Substitutions in a nanobody against a gamma-glutamylcyclotransferase family protein

The target was a gamma-glutamylcyclotransferase family protein from Betaproteobacteria.

Target sequence: MPNLVFVFGTLKEGFPNFTTNKGVRVGGTFMTVERYPLYLVGERFTPWLVDAAGEGEQVVGQVFEVDEPALAAMDALERITEPDGYRRVTLEVETLGDAQRTTLGVQVYIKPREQLTPTEVRLGPLQEYTLEHAKLYRRRSL

Starting nanobody, numbered sequentially along the chain: DVQLQESGGGLVQAGGSLRLSCAASGSISSFLAIGWWRQAPGKEREFVARIFRDGTTQLADSVKGRFTISIDSAENTLALQMNRLKPEDTAVYYCFAILRRNYWGQGTQVTVSS

Predicted structure:
């Protein structure tokens, strides 16, 4: 049973970590129904969607259908079992640029609000993580 | 909730053709997407084909050129025309739809004998 996963950052098609995303893209572009803060955080300029609904912007991203092996690979990348990792939660997104707005329940990788140190915010709140933003992104050093 | 019912599965010789149908309880024109996944014995479900609300289609590489997906709006049905079938196409074929979430049919068996 494939899951619907919303990606807003480096897992997007054409972005630095897309090679880990083995999903099948649901066509078009989506945005979160609620507002959330999207920041570039820390020395690696990591895109964080923060679990603070009602703050920030409606965040633009992509939706993928992912099977269990693909979901496990994404969970590992996002380090969902680590104290400083993301958490996979459910939220609603809606179609963007479509004449008929349609909402869709999806899973997303979000950061608990308490992980955010305000002085580590380098940019944001953003509505969309762009390729220009991705030029700043650095993978973890070994 | 959306109800999906597949039909048209069966046994066919390699090189043959089958046409699958999927009847939907809701208007197909309102779905974001409707399509097909398949599951062979002992394997994960794999994507086959889908059609989006704007009419564009997506097919898995393994079926491009052999399978065609279409909607009959008057009958409110989805069809999958499968040509030049191979034993590797043997699977249960599931209709699926995306509206507010994923919806799945019960599946129809396709068996391609060599």
């Amino acid at each position: 049973m494939p899951n619907l996963v919303f990606v807003f950052g480096t897992l997007k098609e054409g972005f630095p970590n897309f090679t880990t995303n083995k999903g099948v893209r649901v066509g078009g572009t989506f945005m979160t129904v609620e507002r959330y803060p999207l920041y570039l955080v820390g020395e690696r300029f990591t895109p964080w969607l923060v679990d603070a609904a009602g703050e920030g912007e409606q965040v633009v991203g992509q939706v993928f259908e992912v099977d269990e092996p693909a979901l496990a690979a994404m969970d590992a990348l996002e380090r969902i079992t680590e104290p400083d990792g993301y958490r996979r939660v459910t939220l609603e997104v809606e179609t963007l640029g479509d004449a008929q707005r349609t909402t869709l329940g999806v899973q997303v990788y979000i950061k608990p609000r308490e992980q955010l140190t305000p002085t580590e915010v380098r940019l944001g709140p953003l509505q969309e993580y762009t390729l220009e933003h991705a030029k700043l992104y650095r993978r973890r050093s070994l | 909730d959306v109800q999906l019912q597949e039909s048209g599965g069966g046994l066919v010789q390699a090189g043959g053709s089958l046409r699958l149908s999927c009847a939907a309880s809701g208007s197909i024109s309102s779905f974001l997407a409707i399509g097909w996944w398949r599951q062979a014995p002992g394997k994960e479900r794999e994507f086959v084909a889908r059609i989006f609300r704007d009419g564009t289609t997506q097919l898995a590489d393994s079926v491009k050129g052999r399978f065609t997906i279409s909607i009959d709006s008057a009958e409110n049905t989805l069809a999958l025309q499968m040509n030049r079938l191979k034993p590797e196409d043997t699977a249960v074929y599931y209709c699926f739809a995306i509206l507010r979430r994923n919806y799945w049919g019960q599946g129809t068996q396709v068996t391609v004998s060599s």

All structures and all changes in binding described here came from prediction, and none was measured.

The first mutant changed L to N at position 32, in CDR1, and scored far below the starting design, which served as the baseline. L32 had packed against target residues T95, T102 and L104. With asparagine there, the complex could not be modelled reliably. Leucine suits a patch of threonine methyl groups and another leucine, so burying a polar amide there was probably costly. L32 was kept.

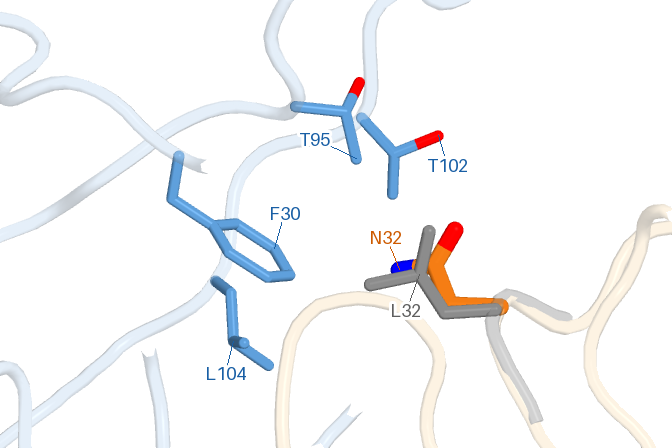
L to N at position 32, overlaid on the earlier design's pose near target F30, T95, T102 and L104, with the old side chain gray, the new one orange and target residues blue. Only one of the repeated predictions is pictured each time, with dashes for its possible hydrogen bonds; the text follows the consensus of the predictions, so the two can differ.

The next mutant combined S to L at position 29 in CDR1 with three CDR3 substitutions: L to D at 99, R to Q at 101 and N to I at 102. Predicted affinity increased. Position 29 had no consistent contact with the target in either form. Position 99 only grazed target T102, T103 and L104, before and after, and position 101 went from brushing target L4 and L104 to brushing L4 alone. I102 gave up the asparagine's hydrogen bond to the backbone of target P2 but still packed on target L4, a natural partner for an aliphatic side chain. Elsewhere, binder W37 gained a hydrogen bond to target E65, and binder L32 lost its packing on target T102. The gain could not be assigned to any one substitution, and all four went into the new baseline.

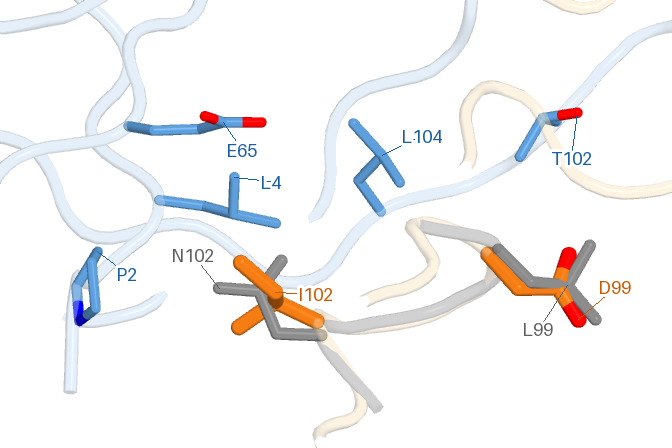
N to I at position 102 and L to D at position 99, with target P2, L4, E65, T102 and L104.

Changing S to N at position 30, in CDR1, was predicted to destabilize the complex. Both side chains made only glancing contact with target Q100, but nearby binder L32 stopped packing on target L104. The larger residue may have shifted the loop while adding nothing of its own. The baseline retained serine.

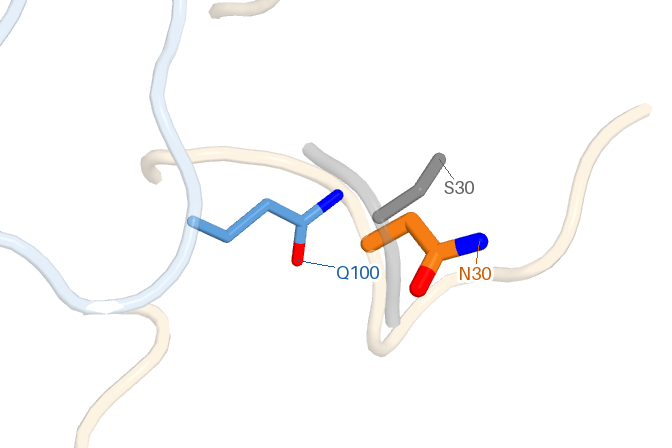
S to N at position 30, beside target Q100.

With T to S at position 56, in CDR2, predicted affinity decreased. Neither residue held a lasting contact with the target, so the interface offered no explanation. The substitution was dropped.

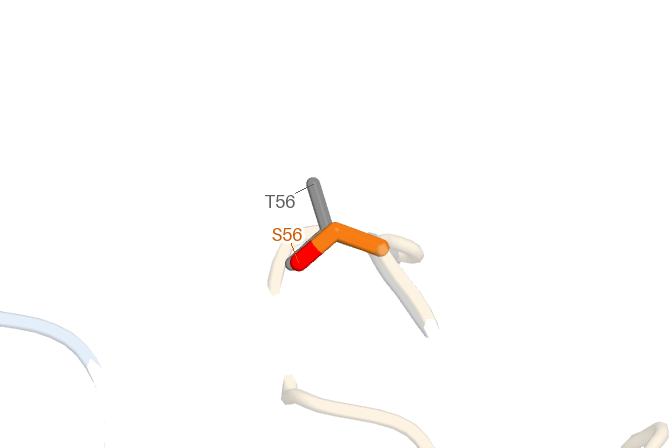
T to S at position 56, with no target residue near enough to be shown.

A to S at position 33, in CDR1, scored above the baseline. This position also had no regular contact with the target, before or after. The changes elsewhere looked unfavorable, if anything: binder E44 came close to the like-charged target D67, and binder R50 lost a hydrogen bond to the backbone of target R25. The contacts therefore did not account for the gain. S33 was carried forward.

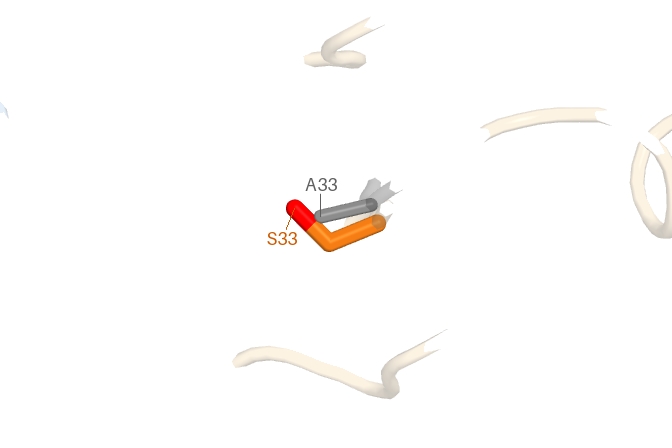
A to S at position 33, where no target residue lies close enough to be drawn.

Substituting R to H at position 50, in CDR2, was predicted to destabilize the complex strongly. R50 had formed a salt bridge with target E65, and the histidine made only a hydrogen bond to it. Binder W37 also lost its packing on target V24 and E65. A new hydrogen bond from binder R53 to target Q100, and relief of the close approach between binder E44 and target D67, were not enough to compensate. Histidine is shorter than arginine and mostly neutral, which suggested that E65 was best met by a long, positively charged side chain. R50 stayed.

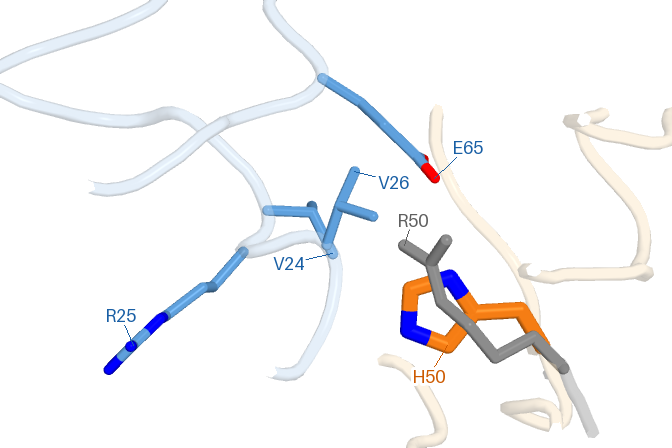
R to H at position 50, with target V24, R25, V26 and E65.

A mutant carrying R to S at position 50, I to R at 98, D to T at 99 and R to L at 100 scored far below the baseline. It gave no dependable model of the complex. In the baseline, R50 paired with target E65, I98 packed on target L4, V26 and E65, D99 lay at the edge of the interface, and the backbone of R100 hydrogen-bonded to that of target G105. Removing the salt bridge and putting a charge into the largely hydrophobic site of I98 were both plausible causes, but they could not be separated. None of the four was kept.

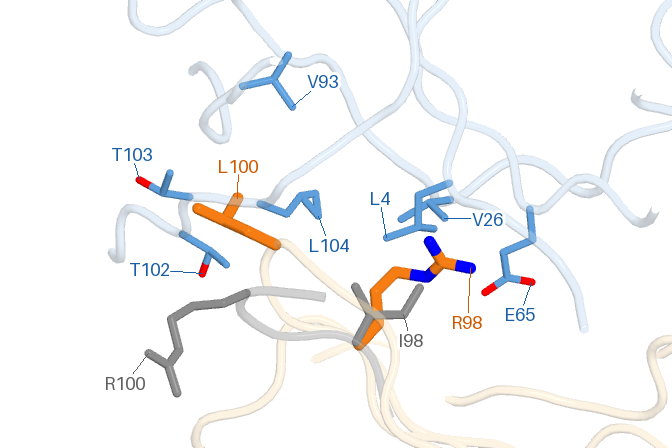
I to R at position 98 and R to L at position 100, overlaid on the earlier design's pose near target L4, V26, E65, V93, T102, T103 and L104.

Predicted affinity decreased sharply with R to T at position 53, in CDR2. R53 had made a salt bridge with target D98, packed along target Q100, and hydrogen-bonded to the Q100 backbone and to target T102. The mutant could not be placed on the target with confidence. Threonine has neither the charge nor the reach of arginine, and probably could not sustain this network. The baseline was unchanged.

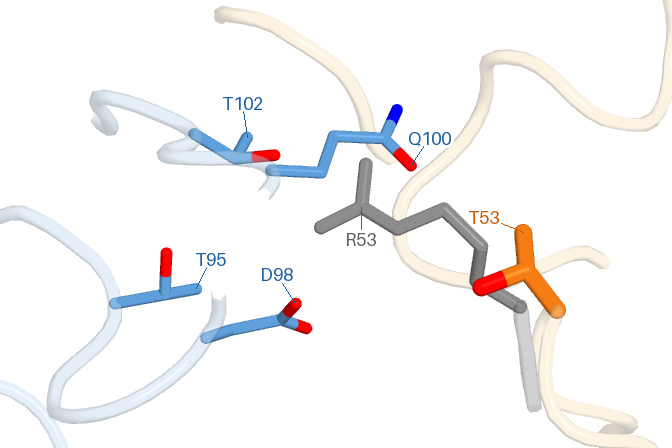
R to T at position 53, with target T95, D98, Q100 and T102.

F to R at position 96, at the base of CDR3, was predicted to destabilize the complex severely. F96 had packed against target E65, and the arginine mutant had no well-defined binding mode. Although an arginine next to a glutamate might seem attractive, E65 already had binder R50 as a partner. This position more likely supplied a flat, nonpolar surface for the glutamate to rest on. Phenylalanine was retained.

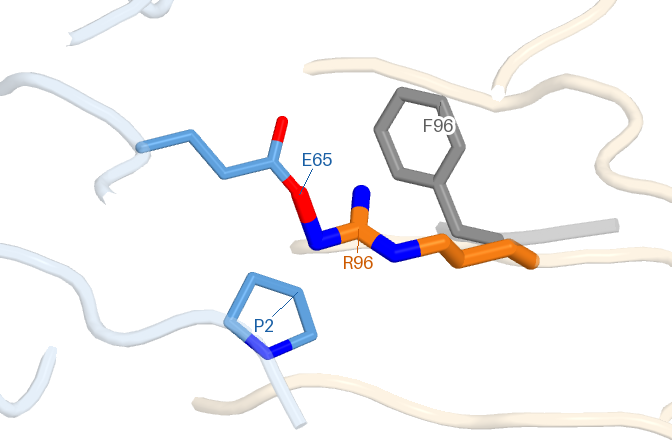
F to R at position 96, near target P2 and E65.

The mutant with I to A at position 102, in CDR3, scored far below the baseline. I102 had packed on target L4, and with alanine the placement of the nanobody became uncertain. The starting asparagine had also reached L4, so the inference was that this position needed enough bulk to make that contact. I102 remained.

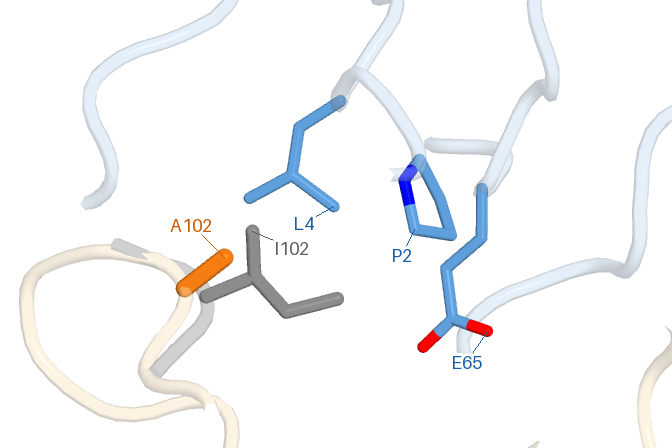
I to A at position 102, with target P2, L4 and E65.

R to I at position 50, F to H at 52, R to Q at 53 and R to W at 100 together produced a large decrease in predicted affinity. No reliable complex was obtained. The mutant removed the positive charges facing target E65 and D98, replaced the CDR2 phenylalanine that packed on target V26 and G27, and added a bulky ring where the binder backbone met target G105. The result agreed with the single substitutions at 50 and 53, but said little about H52 or W100 individually. The set was discarded.

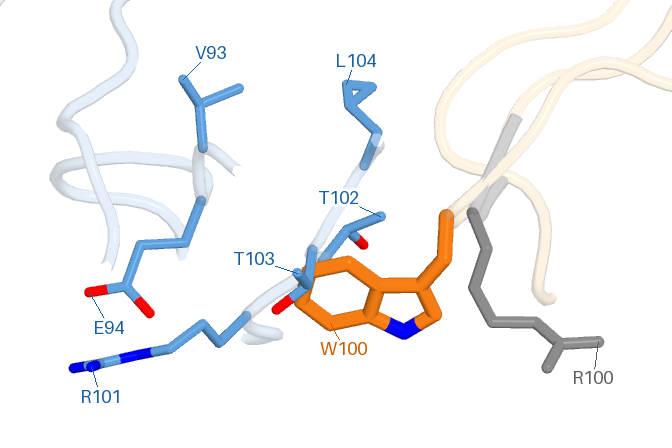
R to W at position 100, overlaid on the earlier design's pose near target V93, E94, R101, T102, T103 and L104.

Another mutant joined L to R at position 32, F to L at 52, I to V at 98 and R to P at 100, and was predicted to destabilize the complex greatly. Its binding mode was unresolved. In the baseline, L32 packed on target F30, T95 and L104, a poor setting for a charge. The smaller residues at 52 and 98 may have covered less of the surface around target V26. Proline lacks a backbone NH and restricts the chain, so it could have disturbed the pairing with target G105. Any of these might have contributed, and none was adopted.

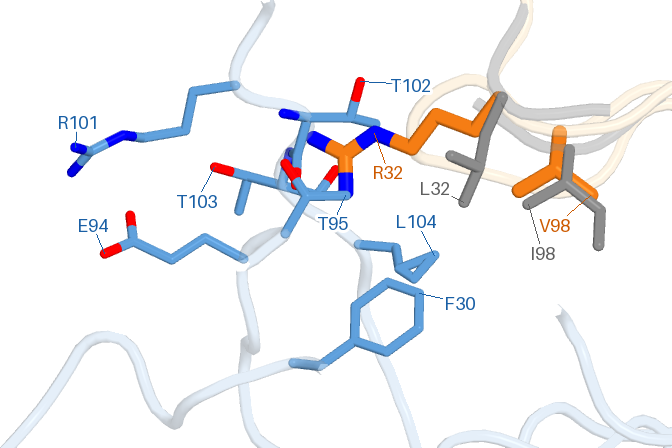
L to R at position 32 and I to V at position 98, overlaid on the earlier design's pose near target F30, E94, T95, R101, T102, T103 and L104.

The combination of R to D at position 50, F to Q at 52, R to K at 53 and D to Y at 99 scored far below the baseline. D50 put a negative charge beside target E65, where the salt bridge had been. K53 kept the salt bridge with target D98 but lost the arginine's contacts with target Q100 and T102. Q52 still packed on target V26 and traded packing on target G27 for a hydrogen bond to its backbone, while Y99 packed on target T102. Binder W37 lost packing on target V24 and E65 and gained it on target D67. Binder L32 regained target T102, binder Q58 hydrogen-bonded to the backbone of target R25, and binder E44 moved away from target D67. The charge reversal and the thinner network at 53 probably outweighed these gains, though neither was isolated. The baseline stood.

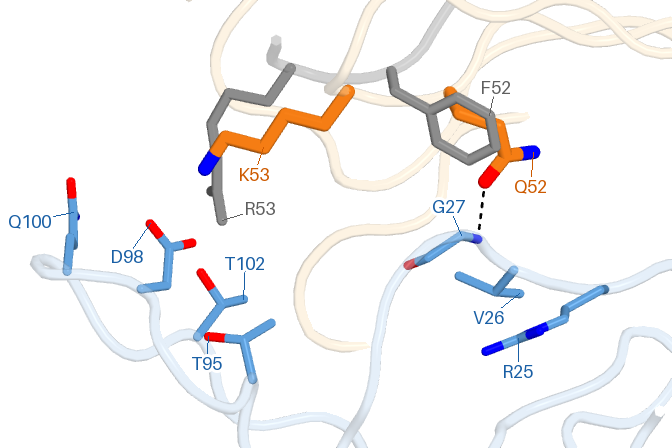
R to K at position 53 and F to Q at position 52, with target R25, V26, G27, T95, D98, Q100 and T102.

Predicted affinity decreased steeply for R to T at position 50, R to Y at 53, D to N at 99 and I to T at 102. No trustworthy placement emerged. Both CDR2 charges that paired with target E65 and D98 were gone, and the residue against target L4 was smaller and more polar. Positions 50, 53 and 102 had each been sensitive alone, so the peripheral change at 99 was not needed to explain the result. These substitutions were not carried forward.

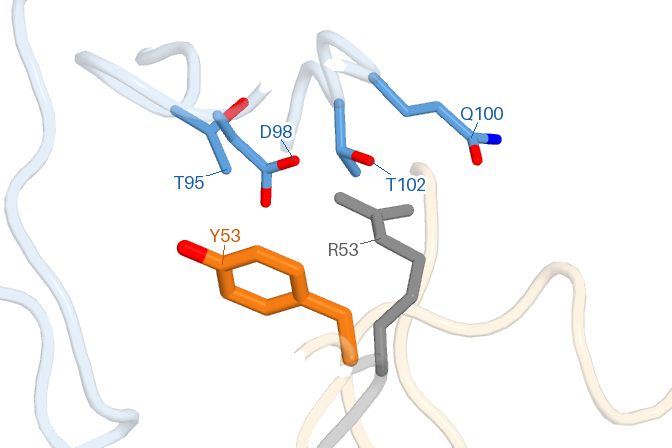
R to Y at position 53, overlaid on the earlier design's pose near target T95, D98, Q100 and T102.

F to Y at position 52, in CDR2, was predicted to stabilize the complex strongly. The phenylalanine had packed on target V26 and G27. Tyrosine lost the V26 contact, but stayed against G27 and hydrogen-bonded to its backbone. Glycine leaves its backbone accessible, which suits a flat ring carrying a hydroxyl. In the framework, binder R45 gained packing and a salt bridge with target D67, binder Y94 packed on target M1, and binder E44 no longer sat close to D67. Glutamine at 52 had also bonded to G27, in a mutant that scored poorly with other substitutions present, so that bond did not guarantee a gain. The benefit here may have come from ring and hydroxyl together, along with the better framework fit. This mutant became the baseline.

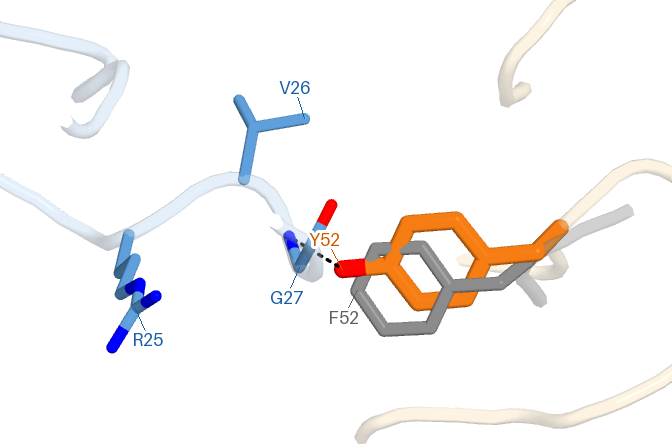
F to Y at position 52, with target R25, V26 and G27.

R to L at position 100, in CDR3, scored far below this baseline. The backbone hydrogen bond to target G105 survived, but binder R45 lost its packing and salt bridge with target D67, binder E44 again approached D67, and binder W104 lost a hydrogen bond to the backbone of target P2. R100 had formed a salt bridge with target E92 in the starting design, though not consistently in the baseline. Its charge may still have helped orient the nanobody, but the local contacts did not explain the size of the loss. Arginine was kept.

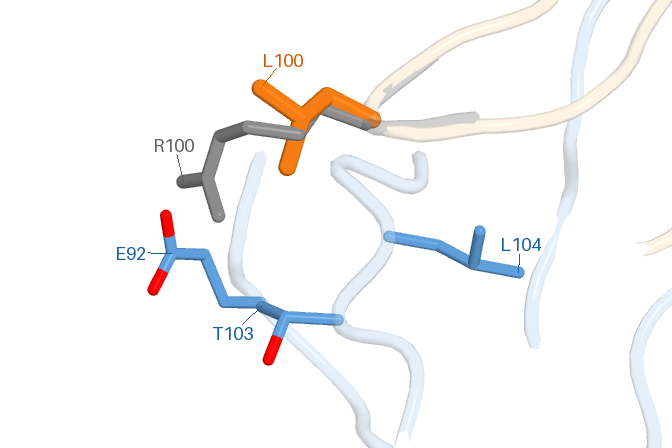
R to L at position 100, with target E92, T103 and L104.

The best design overall carried S to L at position 29, A to S at 33, F to Y at 52, L to D at 99, R to Q at 101 and N to I at 102. It scored far above the starting nanobody, and its interface was modelled with confidence.

Final sequence: DVQLQESGGGLVQAGGSLRLSCAASGSILSFLSIGWWRQAPGKEREFVARIYRDGTTQLADSVKGRFTISIDSAENTLALQMNRLKPEDTAVYYCFAIDRQIYWGQGTQVTVSS

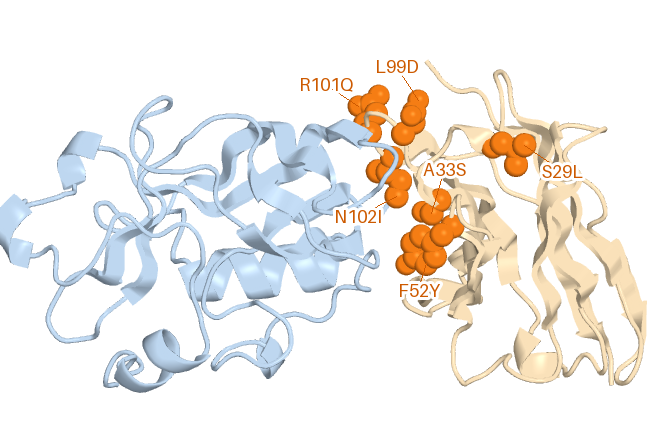
The whole final complex, with the target pale blue, the binder pale orange and the side chains that differ from the start as orange spheres.

The predictions favored a binder that met the target's acidic residues with long, positive side chains: R50 against target E65, R53 against target D98 with further bonds to Q100 and T102, and framework R45 against target D67 and E68. They favored nonpolar bulk at binder L32 against target F30 and T95, F96 against target E65, and I102 against target L4. Binder I98 covered target L4 and V26, though it was never varied alone. Tyrosine was preferred at 52, against the backbone of target G27, and arginine at 100, where the binder backbone paired with target G105. Framework W37, F47, Y94 and W104 completed the surface over target M1, P2, V24 and E65. The changes to avoid were removing or reversing the charges at 50 and 53, placing polar or charged residues at 32 or 96, shrinking 102, and replacing R100 with leucine. Positions with little or no contact still mattered, with serine favored at 30 and 33 and threonine at 56.